# An antibody against a Campylobacter formyl transferase domain-containing protein

The target's only tryptophan sits in a loop at the binding site, which also takes in several strands and the end of the chain. The target is a formyl transferase domain-containing protein from Campylobacter, possibly just one domain of it, and the binder is an antibody Fv. Every structure here is computed, as is every gain, loss or tie in binding.

Target sequence: MALPNKGYLDLTWDKEKISRFLRAMDCGALSGVPKARLKILGEEKEILFYEINELDLILNLSDNTILKITKE

Starting antibody: VH: EVQLVQSGAEVKKPGESLKISCKGSGYTFTNYYIGWVRQMPGKGLEWMGIINPGRSETRYSPSFQGQVTISADKSISTAYLQWSSLKASDTAMYYCARKKLVGIEFDFWGQGTLVTVSS VL: DIVMTQSPDSLAVSLGERATINCKSSQSLYLGPGIVDNLAWYQQKPGQPPKLLIYWVSDRYSGVPDRFSGSGSGTDFTLTISSLQAEDVAVYYCQQQLRSPYTFGQGTKVEIK

The two are predicted to dock like this:
């Protein structure tokens, strides 16, 4: 079972690709695969919750860091 | 309408226990964190900790770890802050506030609970 | 812990004039291009709980007058009140939420000159 991008969110992706990745990982979580993760400042964090808005993406990480990512 | 209603003022002696409450209404309680903030007389705001009531997951400021307990009862939309043994230095105003699970804004605050600890 | 330091501690401004409050973080809140810094501003009037003014550095909360604006990045952030009104007399706090504990600045008291 191959996870998209080994289960890591790449913050350089456009919003549509990020959205598809997060939704795909949610479906995999229902099947018992690991939660989506990202690496920030050299640390790996799980993505607990997310919200995809018109102009941005908001992520809640496993250490309760909240990221707001703006995309054009 | 969104409200956070806190329990009334308390006058206590050192060594006594205390549990104060923060009841949320007008919104889905488990969609928000509840944070607790201390304000000592004449001083600024200090973040004490936060709870996700839906998961009963808490995180404390290191300054308050082991000093207080934050809990919630989601069935009655209520968060709690409690001490097992109060000190005079716990004299302060205590606020609760809500924050979205995916946001940084503490957008609604309780009215505050004044706790006075004196011999 | 990330220490938030505000300046000045107190500020007296004539009605209708600009008030400027600075907030400096002990560690950069910047995480990279496209990532908004985790910085909010609160207003606390005497005898009242704090009220949210600004979040995500520059986003005004619903109902906040447009004379309030926020700016900055990294370690240096600013709250500006473009034309001070009598009801703006309060203590103002910045808060970071990049890393727990989510620390506040020490506060800046704004008064009418």
């Amino acid at each position: 079972m191959a996870l998209p991008n080994k289960g890591y969110l790449d913050l350089t992706w456009d919003k549509e690709k990020i959205s598809r990745f997060l939704r795909a990982m949610d479906c995999g979580a229902l099947s018992g695969v690991p939660k989506a993760r990202l690496k920030i400042l050299g640390e790996e964090k799980e993505i607990l919750f997310y919200e995809i808005n018109e102009l941005d993406l908001i992520l809640n990480l496993s250490d309760n860091t909240i990221l707001k990512i703006t995309k054009e | 309408e969104v409200q956070l209603v806190q329990s009334g003022a308390e006058v206590k002696k050192p060594g006594e226990s205390l549990k104060i409450s923060c009841k949320g209404s007008g919104y889905t309680f488990t969609n928000y964190y509840i944070g607790w903030v201390r304000q000592m007389p004449g001083k600024g705001l200090e973040w004490m900790g936060i709870i996700n009531p839906g998961r009963s997951e808490t995180r404390y400021s290191p300054s308050f770890q082991g000093q207080v307990t934050i809990s919630a009862d989601k069935s009655i939309s209520t968060a709690y802050l409690q001490w097992s043994s109060l000190k005079a230095s716990d004299t302060a105003m205590y606020y609760c506030a809500r924050k979205k699970l995916v946001g940084i804004e503490f957008d609604f605050w309780g009215q505050g609970t004044l706790v006075t600890v004196s011999s | 812990d990330i220490v938030m330091t505000q300046s000045p501690d107190s500020l007296a401004v004539s009605l209708g004039e600009r008030a400027t409050i600075n907030c400096k973080s002990s560690q950069s809140l910047y995480l990279g291009p496209g990532i908004v810094d985790n910085l909010a501003w609160y207003q606390q009037k005497p005898g009242q709980p704090p009220k949210l003014l600004i979040y995500w550095v520059s986003d005004r909360y619903s109902g906040v007058p447009d004379r309030f604006s926020g700016s900055g990045s990294g370690t240096d952030f600013t709250l500006t009140i473009s034309s001070l009104q009598a009801e703006d007399v309060a203590v103002y706090y910045c808060q970071q939420q990049l890393r727990s504990p989510y620390t506040f600045g020490q506060g800046t008291k704004v008064e009418i000159k």

Numbering runs sequentially along each chain. Antibody residues are marked heavy or light, and all others belong to the target. Each mutant adds one edit to the best design so far and is compared with it.

## The target's strands

What happens when heavy Leu101, in CDR-H3, changes to Ile?

Prediction: binding is about the same. Both isomers rest against Phe49 and hydrogen-bond to Asn60 through the backbone, so the shifted branch seems to matter little. Leu stays.

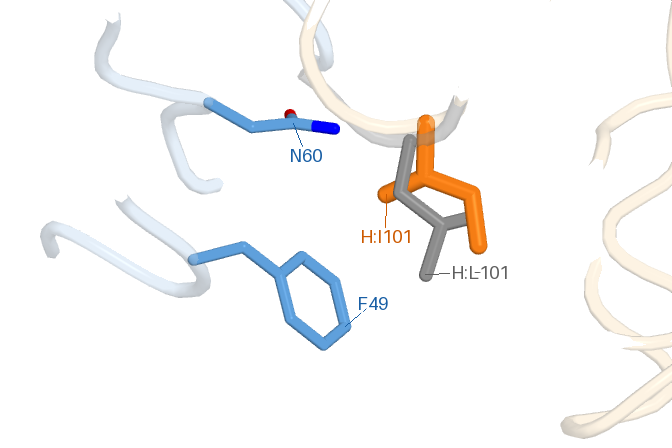
Heavy Leu101 to Ile beside Phe49 and Asn60, with the old side chain gray, the new one orange and target residues blue. Dashes in these pictures mark polar contacts in a single prediction; the text follows the consensus of the predictions, so the two can differ.

How does light Val36 to Thr, in CDR-L1, fare?

Prediction: there is no real change in binding. Thr has nearly the shape of Val, and it keeps both the packing against Lys68 and the backbone-to-backbone hydrogen bond with it. Val is retained.

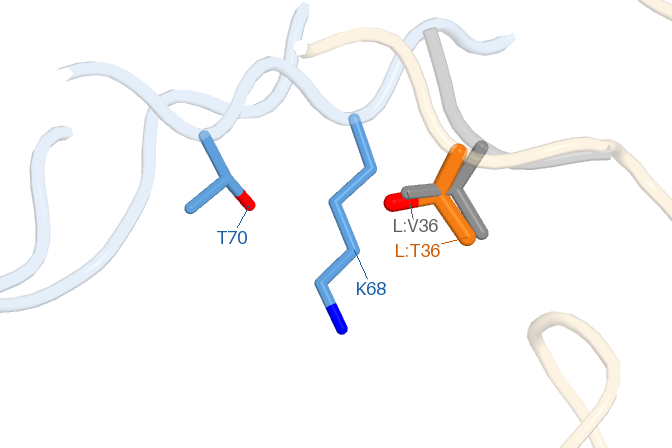
Light Val36 to Thr, with Lys68 and Thr70.

What follows from heavy Tyr33 to Gly, in CDR-H1?

Prediction: binding holds level. Tyr hydrogen-bonds to Asn60 and Asn64, while Gly makes no lasting contact. Those bonds may be worth little, since water can satisfy exposed polar groups too. The edit is not kept.

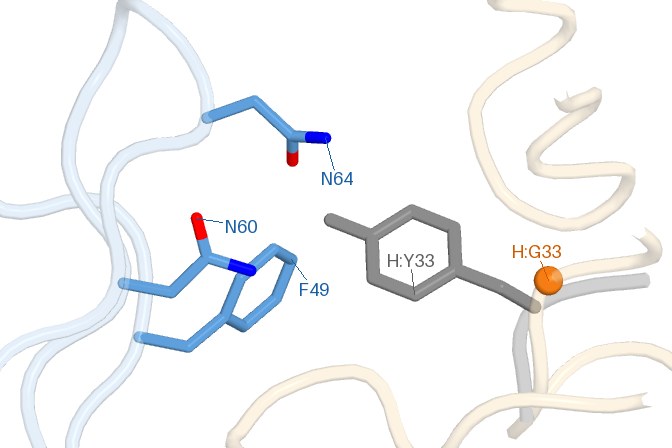
Heavy Tyr33 to Gly, with Phe49, Asn60 and Asn64.

And heavy Ile104 to Thr, in CDR-H3?

Prediction: binding is neither stronger nor weaker. The smaller, polar Thr gives up Ile's contact with Ile66. New packing elsewhere, heavy Tyr33 on Asn64 and light Trp56 on Leu67, may compensate. Ile remains.

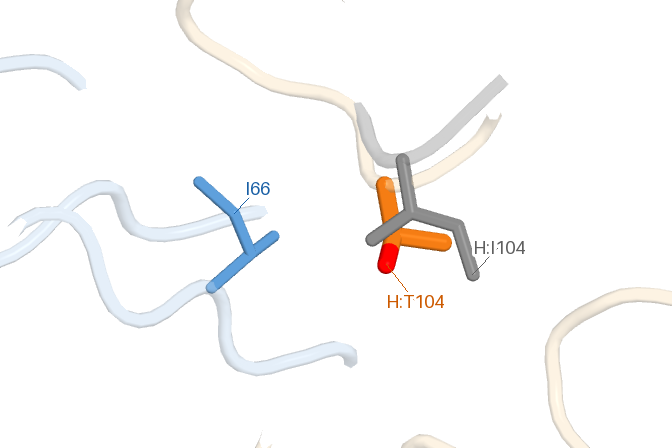
Heavy Ile104 to Thr, near Ile66.

## The light-chain loops and the neighboring heavy chain

What does light Gly34 to Tyr do in CDR-L1?

Prediction: binding is stronger. Gly offers only backbone hydrogen bonds to Thr70. Tyr preserves them and lays its ring against Trp13, Asp14 and Glu72. Bridging the tryptophan loop and the chain's end probably explains the gain, although contacts also shift elsewhere. This edit is carried forward.

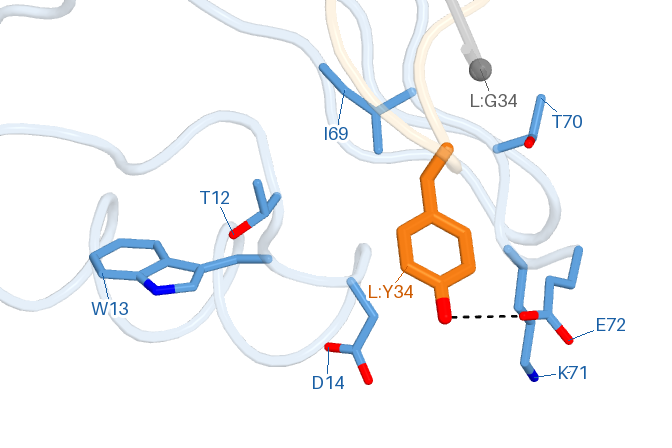
Light Gly34 to Tyr, with Trp13, Asp14, Thr70 and Glu72 among the residues drawn.

What comes of heavy Ile50 to Leu, in CDR-H2?

Prediction: the mutant binds more weakly. Either residue only grazes Asn64, and the mutant even gains contacts elsewhere, so the contacts do not explain the loss. Ile's shape may fit better within the antibody itself, and it stays.

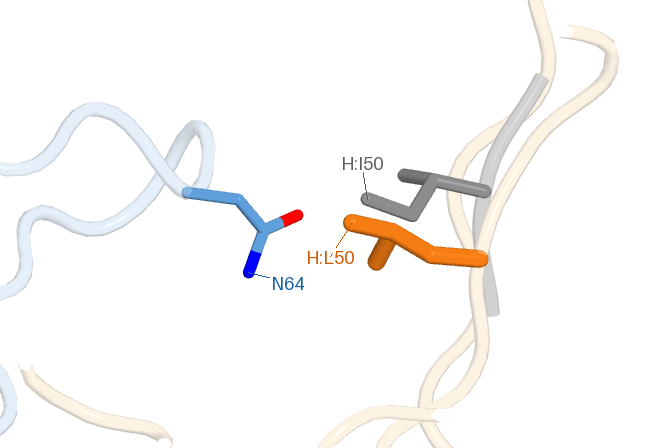
Heavy Ile50 to Leu, near Asn64.

How does the design respond to light Arg99 to Asn, in CDR-L3?

Prediction: binding is essentially unchanged. Arg lies against Leu41 and forms a salt bridge with Glu43, whereas the short, neutral Asn merely brushes Lys45. The charge pair apparently adds little, and the best design so far stands.

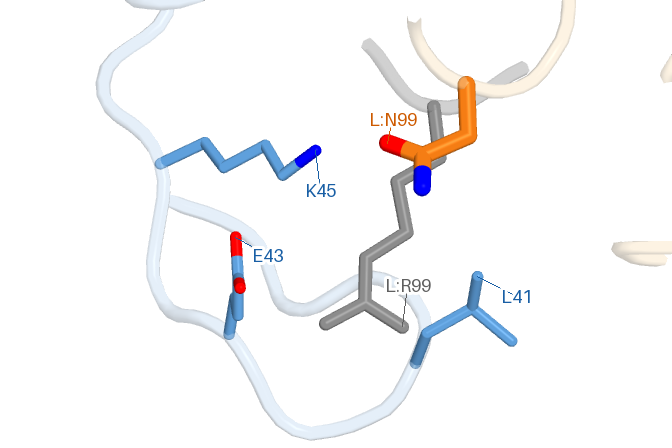
Light Arg99 to Asn, with Leu41, Glu43 and Lys45.

What about light Ile35 to Val, in CDR-L1?

Prediction: stronger binding results. Ile contacts Leu11, while Val, one carbon smaller, contacts both Leu11 and Ile69 in this model. The trimmed side chain may nestle more comfortably between these hydrophobic residues. Val joins light Tyr34 in the best design so far.

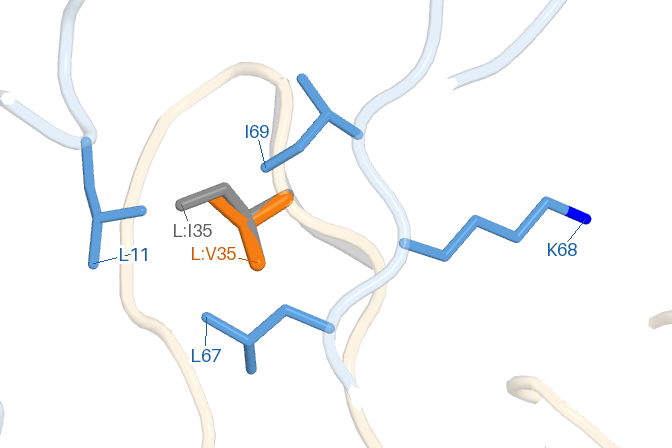
Light Ile35 to Val, with Leu11, Leu67, Lys68 and Ile69.

Where does light Tyr34 to Asn lead?

Prediction: binding weakens. Asn keeps the backbone-to-backbone bond with Thr70 but loses the other hydrogen bond to it, along with the packing on Trp13, Asp14 and Glu72. With both Gly and Asn trailing Tyr, the broad ring is the likely asset. Tyr is kept.

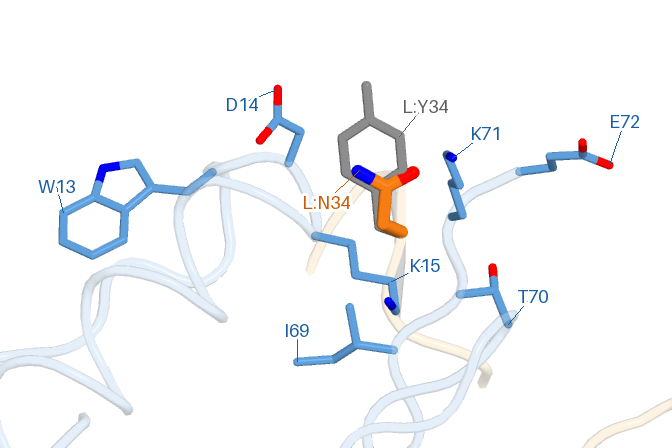
Light Tyr34 to Asn, with Trp13, Asp14, Thr70 and Glu72 among its neighbors.

## Around the target's Asn60 and Thr65

What is the effect of heavy Val102 to Asn, in CDR-H3?

Prediction: this mutant binds more strongly. By this stage Val only skims Glu51, Ile58 and Ile66. Asn skims the same residues plus Asn60, which hardly accounts for the gain. A polar amide may suit a loosely packed, partly polar spot better than a hydrophobic group. Asn is carried forward.

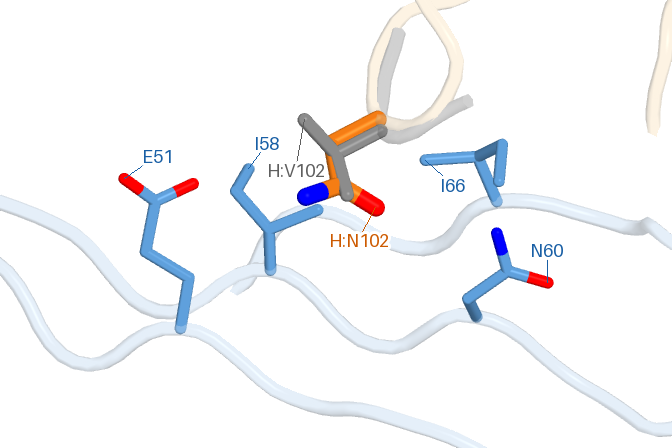
Heavy Val102 to Asn, with Glu51, Ile58, Asn60 and Ile66.

Does heavy Gly54 to Ala, in CDR-H2, change anything?

Prediction: binding stays about where it was. Neither residue makes steady contact with the target, and the loop seems to tolerate the added methyl group. Gly remains.

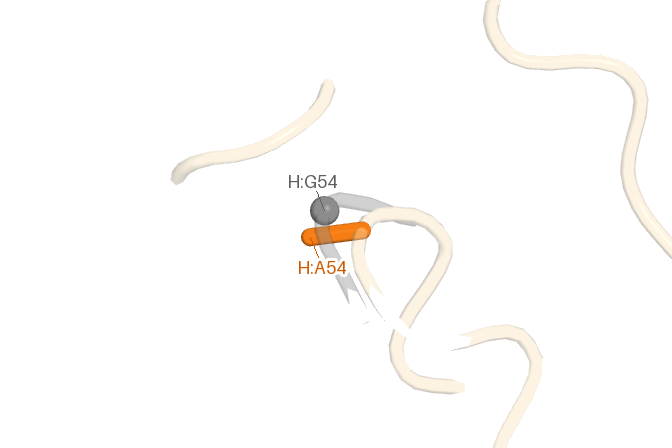
Heavy Gly54 to Ala, with no target residue close enough to draw.

How about heavy Asn52 to Leu, in the same loop?

Prediction: the two designs bind about equally. Like Asn, Leu has no consistent partner on the target, so its hydrophobic surface presumably finds nothing there to cover. The edit is dropped.

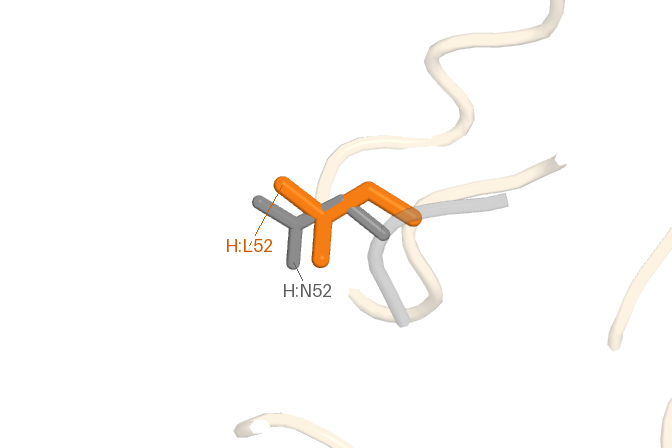
Heavy Asn52 to Leu, with no target residue near enough to show.

What happens with light Leu98 to Tyr, in CDR-L3?

Prediction: binding is weaker. The backbone of Leu hydrogen-bonds to Thr65. With Tyr that bond disappears, leaving only glancing contact with Ile40 and Thr65. The bulkier ring may push the backbone out of position. Leu stays.

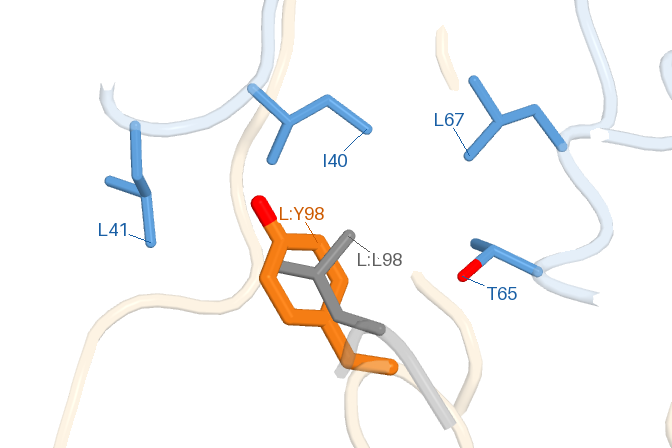
Light Leu98 to Tyr, with Ile40, Leu41, Thr65 and Leu67.

What does heavy Tyr33 to Phe bring?

Prediction: binding is comparable. In the best design so far, Tyr packs against Asn64, and Phe does likewise without the hydroxyl. Together with the earlier Gly mutant, this suggests an undemanding position. Tyr is retained.

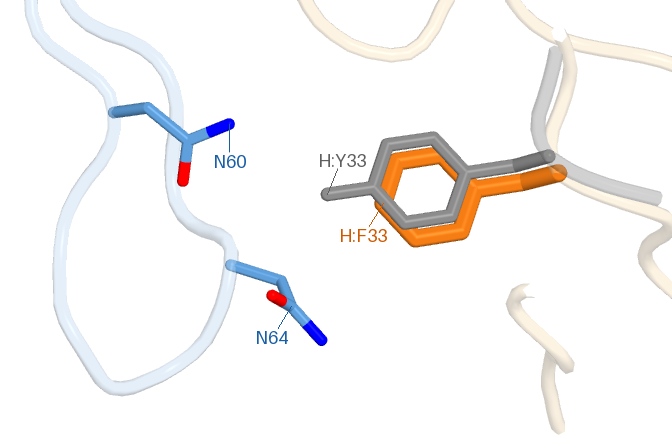
Heavy Tyr33 to Phe, with Asn60 and Asn64.

How does heavy Arg59 to Ile, in CDR-H2, compare?

Prediction: no clear difference in binding emerges. Arg leans on Asp63, while Ile leans on Asn64 instead. Despite the acidic neighbor, a positive charge appears optional. The edit is not adopted.

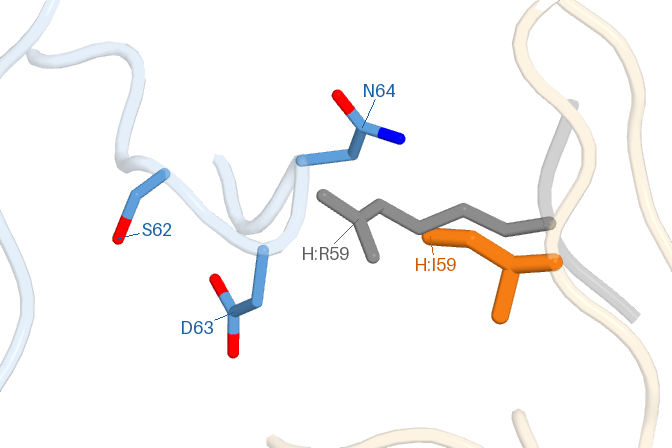
Heavy Arg59 to Ile, with Ser62, Asp63 and Asn64.

What results from heavy Arg55 to Ile, also in CDR-H2?

Prediction: binding is much as before. In the starting design, Arg touched Phe49 and lay near the like-charged Lys35, but it now has no steady contact, and Ile makes none either. Arg stays.

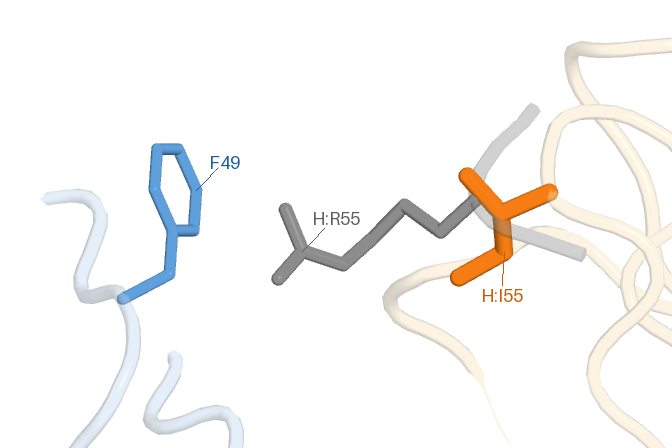
Heavy Arg55 to Ile, near Phe49.

And what of heavy Arg59 to Tyr?

Prediction: the effect on binding is neutral. As Ile did, Tyr trades contact with Asp63 for contact with Asn64. Charged, aliphatic and aromatic side chains all seem acceptable beside this loop, and Arg remains.

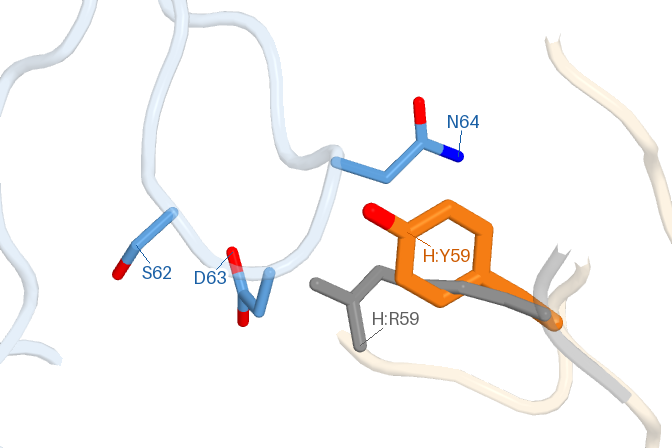
Heavy Arg59 to Tyr, with Ser62, Asp63 and Asn64.

## What this target wants

The best design overall carries light Gly34 to Tyr, light Ile35 to Val and heavy Val102 to Asn. Its predicted binding is far stronger than that of the starting antibody, and its interface is modelled with confidence.

Best design: VH: EVQLVQSGAEVKKPGESLKISCKGSGYTFTNYYIGWVRQMPGKGLEWMGIINPGRSETRYSPSFQGQVTISADKSISTAYLQWSSLKASDTAMYYCARKKLNGIEFDFWGQGTLVTVSS VL: DIVMTQSPDSLAVSLGERATINCKSSQSLYLGPYVVDNLAWYQQKPGQPPKLLIYWVSDRYSGVPDRFSGSGSGTDFTLTISSLQAEDVAVYYCQQQLRSPYTFGQGTKVEIK

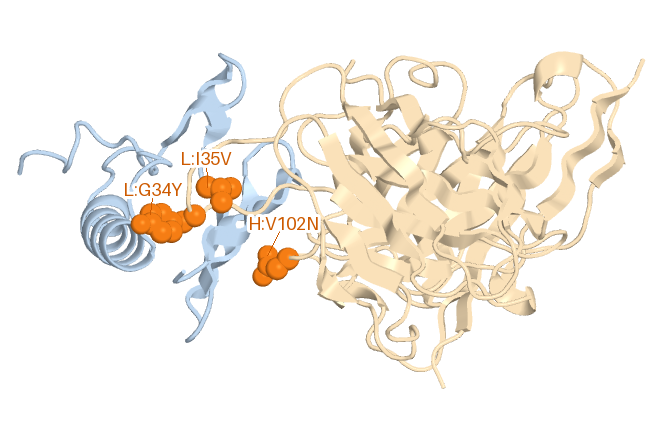
The whole final complex, target pale blue and binder pale orange, with side chains that differ from the start as orange spheres.

The predictions favor an interface carried mainly by the light chain. CDR-L1 pairs with the target's last strand, through backbone bonds from light Tyr34 to Thr70 and light Val36 to Lys68, plus a bond from light Asn38 to the backbone of Ile66. Light Leu31 covers Leu11, Ile40 and Leu67, light Trp56 covers Ile66 through Lys68, and light Asp59 forms a salt bridge with Lys68. Light positions 31, 38, 56 and 59 were never edited, so their roles are inferred from contacts alone.

Among the tested positions, the predictions favor a large aromatic ring at light 34 against Trp13, a compact hydrophobic side chain at light 35 beside Leu11, and polar Asn over Val at heavy 102. Light 36 and heavy 101, which bond through their backbones, accept similar replacements, while heavy 33, 52, 54, 55, 59 and 104 and light 99 are indifferent to the edits tried. The choices to avoid, on these predictions, are a small residue at light 34, Leu in place of Ile at heavy 50, and a bulky Tyr at light 98, where it costs the backbone bond to Thr65.